The target is an addiction module antitoxin from Campylobacterota, possibly a single domain of it: MRIEVLNAFKKEFKNLLKKDKFLIDEYESLISQLQTNPYLGTSIGDSRYKIRLKNSSNNKGKSGGYRVITYTKIEDTIVLVYIYSKNDIENVSTEKIDTIIKSYKNN

The starting binder is an antibody Fv: VH: QVQLVQSGAEVKKPGASVKVSCKAFGYTFTSYYIHWVRQAPGQGLEWVGWINPNSGNTKYAQKFQGRVTMTRDTSISTAYMELSRLRSDDTAVYYCARNGKHPYARELGVWGQGTMVTVSS VL: DIQMTQSPSSVSASVGDRVTIACRASQDLFVYLNWYQQRPGKAPQLLIYAYFNRASGVPSRFSGSGSGTDFTLTINSLQPEDFATYYCQQGYTESLTFGGGTKLEIK

The site is mostly helical. Target residues F9, F13, L17, I24, Y27 and I31 offer nonpolar surface, with lysines K10, K14, K18 and K21 along one stretch and acidic D25 and E28 along the next. The light chain (LC) meets it through CDR-L1 and CDR-L2, and the heavy chain (HC) through CDR-H3. Binder residues are labelled HC or LC and numbered sequentially along each chain; unlabelled residues are the target's. All structures and binding outcomes here are computational predictions, not measurements.

## Trial 1: LC 32 and 49

LC Y32->H + LC Y49->K replaces a CDR-L1 tyrosine that hydrogen-bonds to E28 and a framework tyrosine that grazes I24. Binding under this pair is predicted to improve on the start, and the variant becomes the running best.

The pose shifts. LC H32 lies against Y27 and hydrogen-bonds to it, while LC K49 only brushes E28. The histidine's fit may explain the gain, but neither substitution is isolated. HC E107 now sits near the like charge of E28.

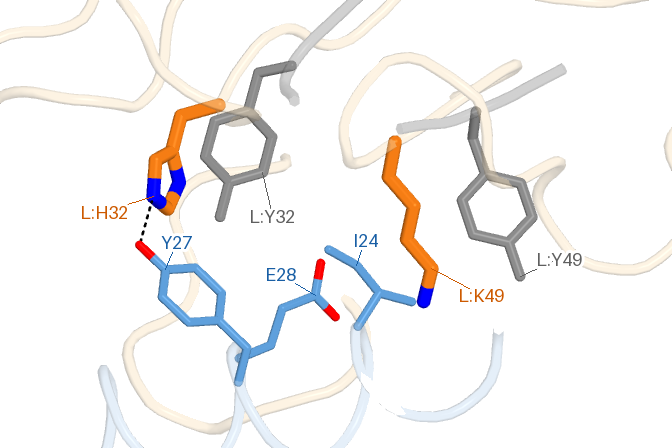
LC Y32->H + LC Y49->K beside I24, Y27 and E28, with old side chains gray, new ones orange and target residues blue. In every panel, a dashed line is a polar contact in that particular model; the text counts only contacts that most of the models share.

## Trial 2: HC 102

HC H102->R changes a CDR-H3 histidine that touches E28 and S29 and hydrogen-bonds to the D25 backbone. For this variant, predicted affinity declines, and the histidine stays.

Arginine keeps only the E28 contact. A salt bridge appears between LC K49 and D25, but the compact ring seems to suit this helix surface better than a long, flexible cation.

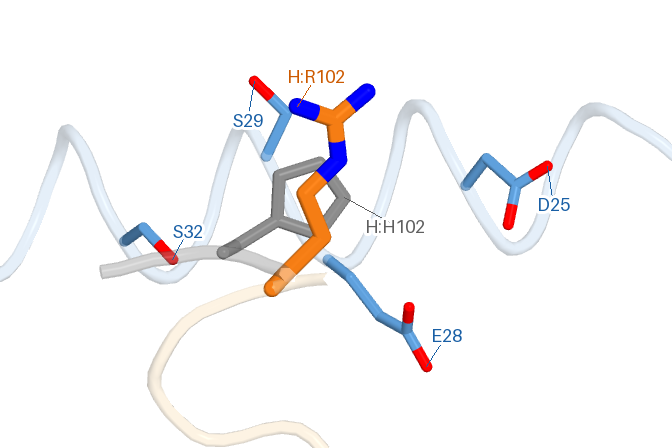
HC H102->R with target D25, E28, S29 and S32.

## Trial 3: LC 28 and 51

LC D28->N + LC Y51->H alters the CDR-L1 salt-bridge partner of K10 and a CDR-L2 tyrosine that skims L17. Following these substitutions, predicted binding is greatly reduced, and neither is kept.

The variant cannot be placed reliably on the target. Losing the charge opposite K10 is a plausible cause, though LC H51 may contribute.

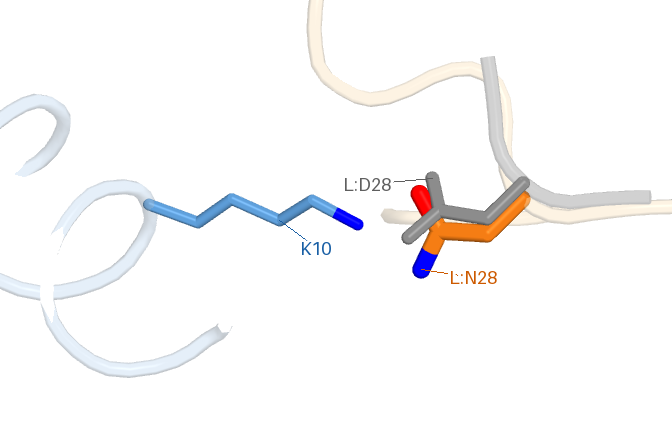
LC D28->N with target K10.

## Trial 4: HC 107

HC E107->R reverses the charge of the CDR-H3 glutamate near E28. Binding under this substitution is predicted to improve, and it joins the running best.

Arginine forms salt bridges with D25 and E28. The pose shifts, bringing HC Y104 onto I31, HC A105 onto E28 and LC V31 onto K14. Turning repulsion into attraction is the likely source of the gain.

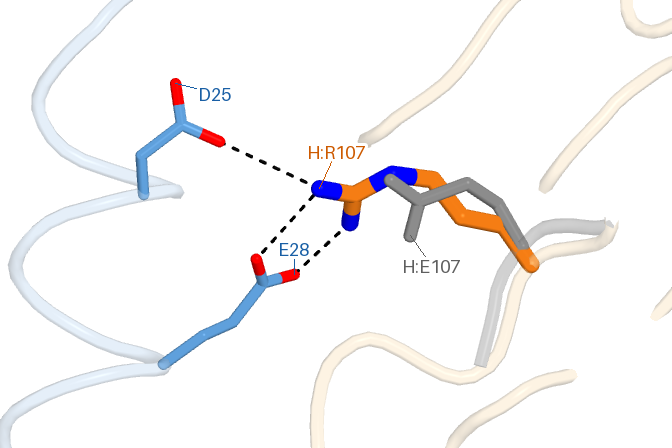
HC E107->R with target D25 and E28, the old binder overlaid on the new pose.

## Trial 5: LC 32

LC H32->I puts a branched aliphatic side chain where histidine rests on Y27. For this variant, computed affinity declines, so the running best stands.

Isoleucine makes only glancing contact with I24 and Y27. The flat histidine ring probably matches Y27 in a way that hydrophobicity alone cannot.

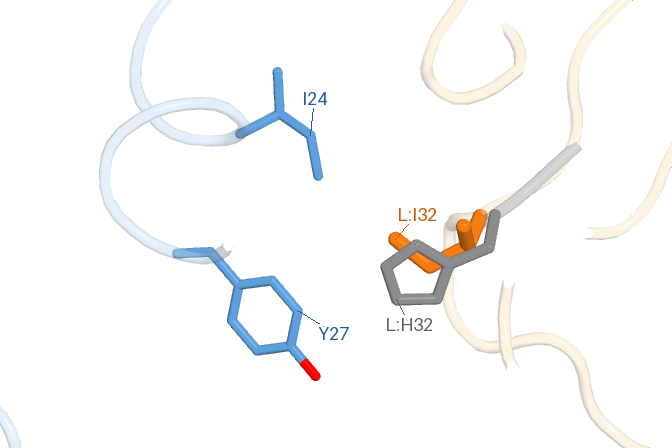
LC H32->I with target I24 and Y27.

## Trial 6: LC 30

LC F30->Y adds a hydroxyl to the CDR-L1 ring nestled among V5, F9, K10, F13, K14 and Y27. Following this substitution, predicted binding is sharply reduced, and phenylalanine stays.

No dependable pose emerges. The snug, largely nonpolar pocket may offer neither room nor a hydrogen-bond partner for the hydroxyl.

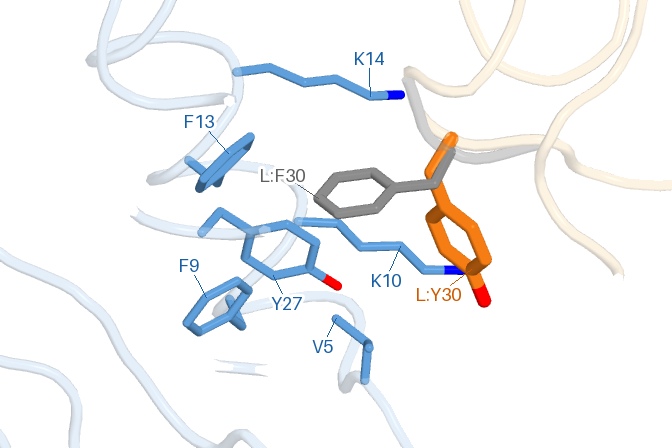
LC F30->Y overlaid on the earlier pose, with target V5, F9, K10, F13, K14 and Y27.

## Trial 7: LC 30 and 53

LC F30->A + LC N53->L changes that same ring and a CDR-L2 asparagine that touches K21 and hydrogen-bonds to its backbone. Binding under this pair is predicted to be severely impaired, and both are dropped.

The binder adopts a different pose, with LC A30 against I3 and LC L53 on F13, K14, L17 and I24. This suggests that the ring anchors the original orientation, although the leucine may also draw the binder away from it.

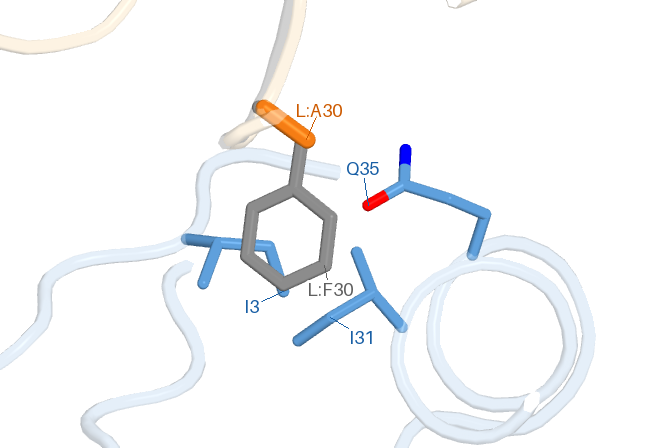
LC F30->A with target I3, I31 and Q35, the old binder overlaid on the new pose.

## Trial 8: HC 105 and LC 52

HC A105->L + LC F52->I enlarges a CDR-H3 alanine touching E28 and replaces a CDR-L2 ring lying on L17 and K18. For this variant, predicted affinity declines, leaving the running best unchanged.

In a shifted pose, HC L105 reaches E28 and I31, and LC I52 moves to I24. HC H102 loses its packing against E28 and S29, and HC R107 its bridge to D25. The bulkier leucine may displace CDR-H3, but the trial does not separate the two substitutions.

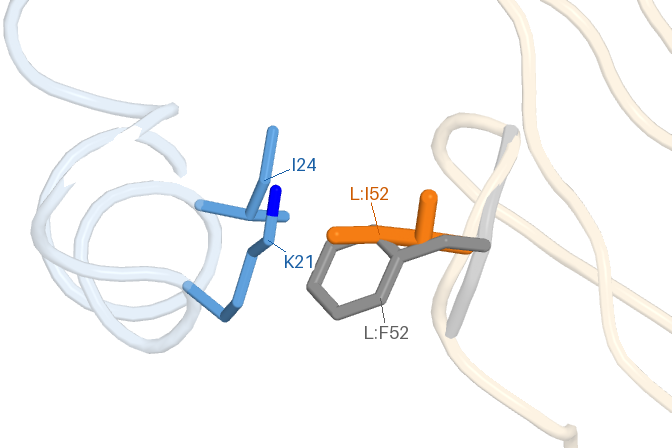
LC F52->I with target K21 and I24, the old binder overlaid on the new pose.

## Trial 9: HC 107 and LC 28

HC R107->N + LC D28->W replaces the arginine paired with D25 and E28 and the aspartate paired with K10. Following these substitutions, modelled binding is much reduced, and neither is carried forward.

The prediction settles on no clear pose. Removing charge pairs from both chains is a likely reason, though tryptophan's bulk could also matter.

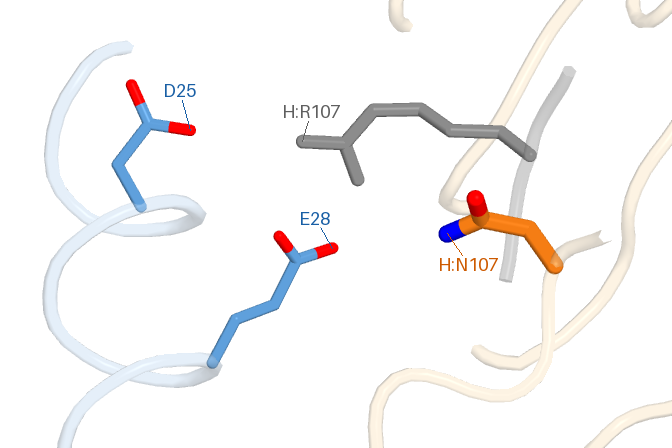
HC R107->N with target D25 and E28.

## Trial 10: HC 104 and LC 31

HC Y104->V + LC V31->W shrinks a CDR-H3 tyrosine that lies on I31 and hydrogen-bonds to Q35, and enlarges a CDR-L1 valine against F13, K14 and L17. Binding under this pair is predicted to be strongly impaired, so the running best stands.

There is no trustworthy pose to inspect. Tryptophan may crowd the helix, valine may fall short of I31 and Q35, or both.

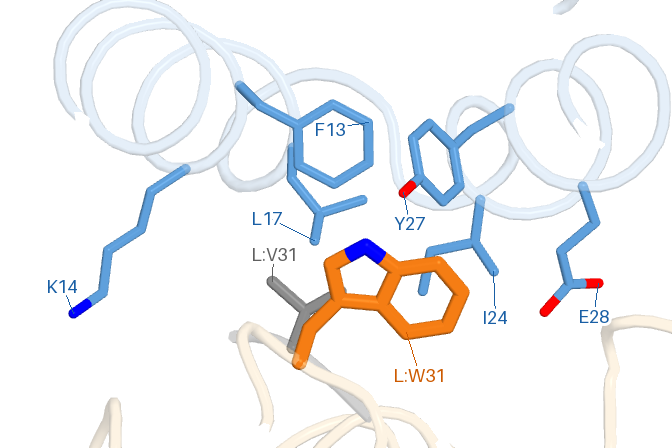
LC V31->W with target F13, K14, L17, I24, Y27 and E28.

## Trial 11: LC 52 and 53

LC F52->I + LC N53->Y changes neighbours in CDR-L2, the first touching L17 and K18, the second K21. For this variant, predicted affinity improves, and both enter the running best.

LC I52 keeps the L17 and K18 contacts. LC Y53 lies against L17 and K21 and hydrogen-bonds to the backbone of L17 and K18. Together they seem to fit the helix end better. The result also points toward HC L105 as the difficulty in trial 8.

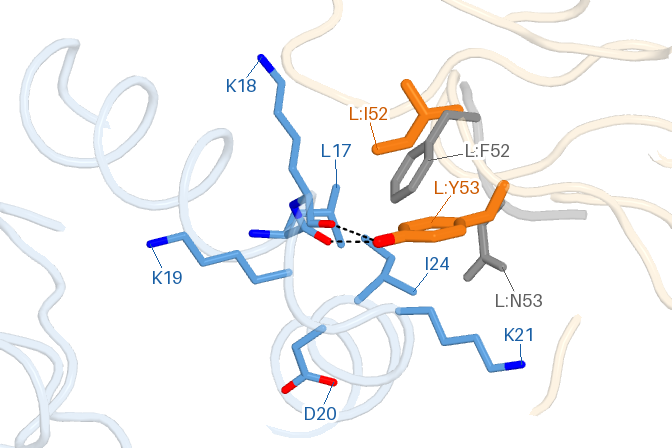
LC F52->I + LC N53->Y with target L17 through K21 and I24.

## Trial 12: LC 53 and 93

LC Y53->N + LC T93->S restores asparagine where tyrosine meets L17, K18 and K21, and trims a CDR-L3 residue with no persistent target contact. Following these substitutions, predicted binding is essentially unaltered, and the running best is retained.

LC N53 regains its hydrogen bond to the K21 backbone, LC Y51 settles on L17, and LC S93 makes no lasting contact. Unless serine compensates, the tyrosine's extra contacts add little, and LC I52 may matter more in trial 11 than its contacts suggest.

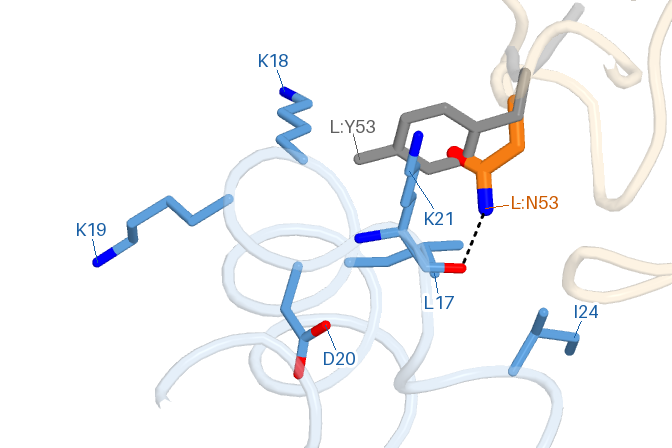
LC Y53->N with target L17 through K21 and I24.

## Trial 13: HC 104 and LC 52

HC Y104->E + LC I52->T replaces the tyrosine along I31, S32 and Q35 and the isoleucine on L17 and K18. Binding under this pair is predicted to be impaired, and neither is kept.

HC E104 touches the same residues, trading the Q35 hydrogen bond for a backbone-mediated one with S32. LC T52 has no stable contact, and HC R107 loses D25. Lost nonpolar packing and an added negative charge near an acidic helix could each contribute.

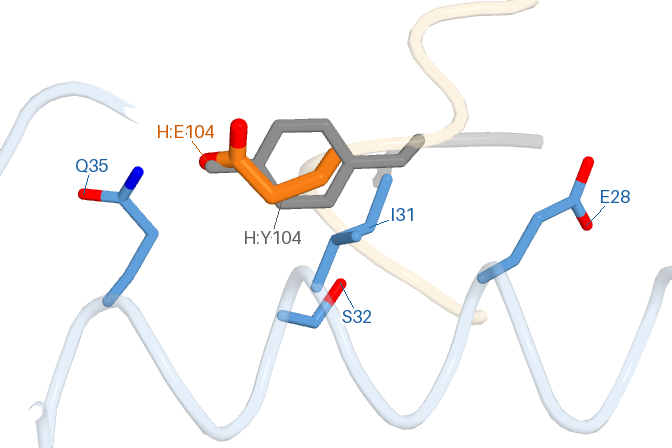
HC Y104->E with target E28, I31, S32 and Q35.

## Trial 14: LC 30 and 53

LC F30->K + LC Y53->R puts cations in place of the ring among F9, F13 and Y27 and the ring against L17 and K21. For this variant, predicted affinity declines steeply, and both rings stay.

The binder's placement becomes uncertain. Burying lysine in the aromatic pocket is probably costly, and both new charges would lie near target lysines.

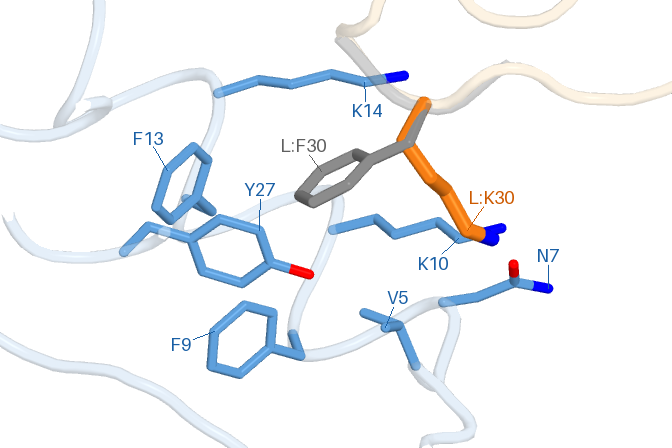
LC F30->K overlaid on the earlier pose, with target residues including F9, K10, F13, K14 and Y27.

## Trial 15: HC 107 and LC 53

HC R107->E + LC Y53->L reverses the charge facing D25 and E28 and replaces the tyrosine bonded to the L17 and K18 backbone. Following these substitutions, computed binding is reduced, and the running best stands.

HC E107 again faces the like charge of E28, while LC L53 moves to F22 and I24. LC K49 bridges to D25, but HC Y104 loses its I31 contact and Q35 hydrogen bond. Given trial 4, the charge reversal probably explains at least part of the loss.

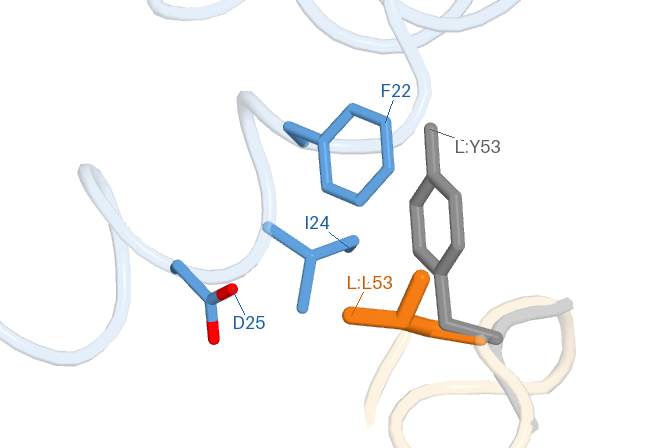
LC Y53->L with target F22, I24 and D25, the old binder overlaid on the new pose.

## Trial 16: LC 52

LC I52->L moves the branch point of the side chain touching L17 and K18. Binding under this substitution is predicted to be roughly preserved, and isoleucine stays.

Leucine keeps K18 but not L17, suggesting some latitude in aliphatic shape here.

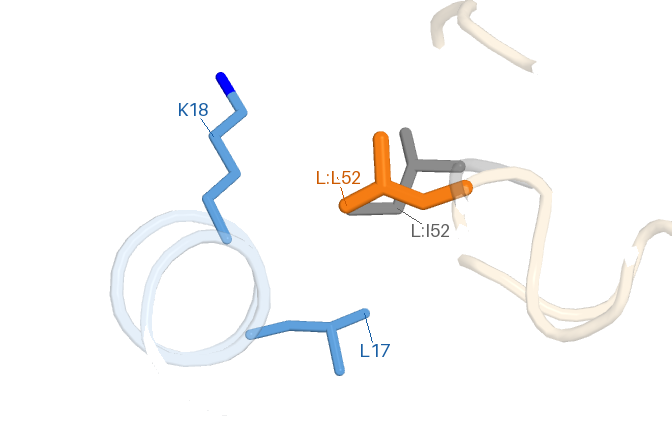
LC I52->L with target L17 and K18.

## The overall best and what the target wants

The overall best is the trial 11 design, carrying HC E107->R + LC Y32->H + LC Y49->K + LC F52->I + LC N53->Y. It is predicted to bind far better than the start, and its interface is modelled with confidence.

Its sequence is: VH: QVQLVQSGAEVKKPGASVKVSCKAFGYTFTSYYIHWVRQAPGQGLEWVGWINPNSGNTKYAQKFQGRVTMTRDTSISTAYMELSRLRSDDTAVYYCARNGKHPYARRLGVWGQGTMVTVSS VL: DIQMTQSPSSVSASVGDRVTIACRASQDLFVHLNWYQQRPGKAPQLLIKAYIYRASGVPSRFSGSGSGTDFTLTINSLQPEDFATYYCQQGYTESLTFGGGTKLEIK

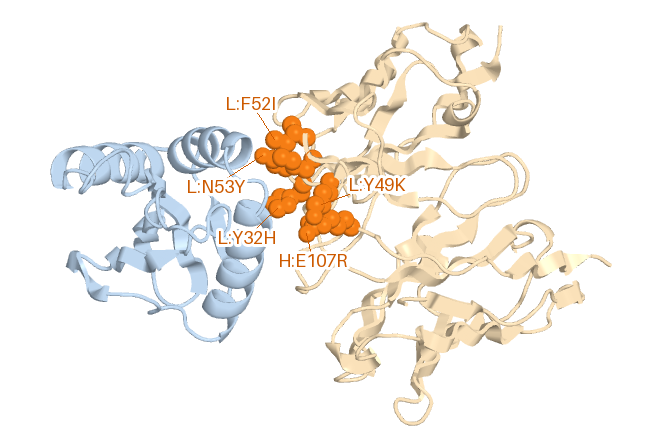
The whole final complex, with the target pale blue, the binder pale orange and side chains that differ from the start as orange spheres.

The predictions favor a nonpolar anchor supported by complementary charges. Single substitutions give the clearest evidence: phenylalanine at LC 30 among F9, F13 and Y27, arginine at HC 107 opposite D25 and E28, and histidines at LC 32 against Y27 and at HC 102 against E28 and S29.

Paired substitutions suggest, less firmly, an acid at LC 28 for K10, small side chains at LC 31 and HC 105, and tyrosine at HC 104 along I31 and Q35. CDR-L2 allows more choice, with isoleucine or leucine at LC 52, and tyrosine or apparently asparagine at LC 53 to hydrogen-bond to the target backbone.

The predictions disfavor a hydroxyl, a charge or a cavity at LC 30, acids in CDR-H3 near E28, and extra bulk where small residues lie close to the helices.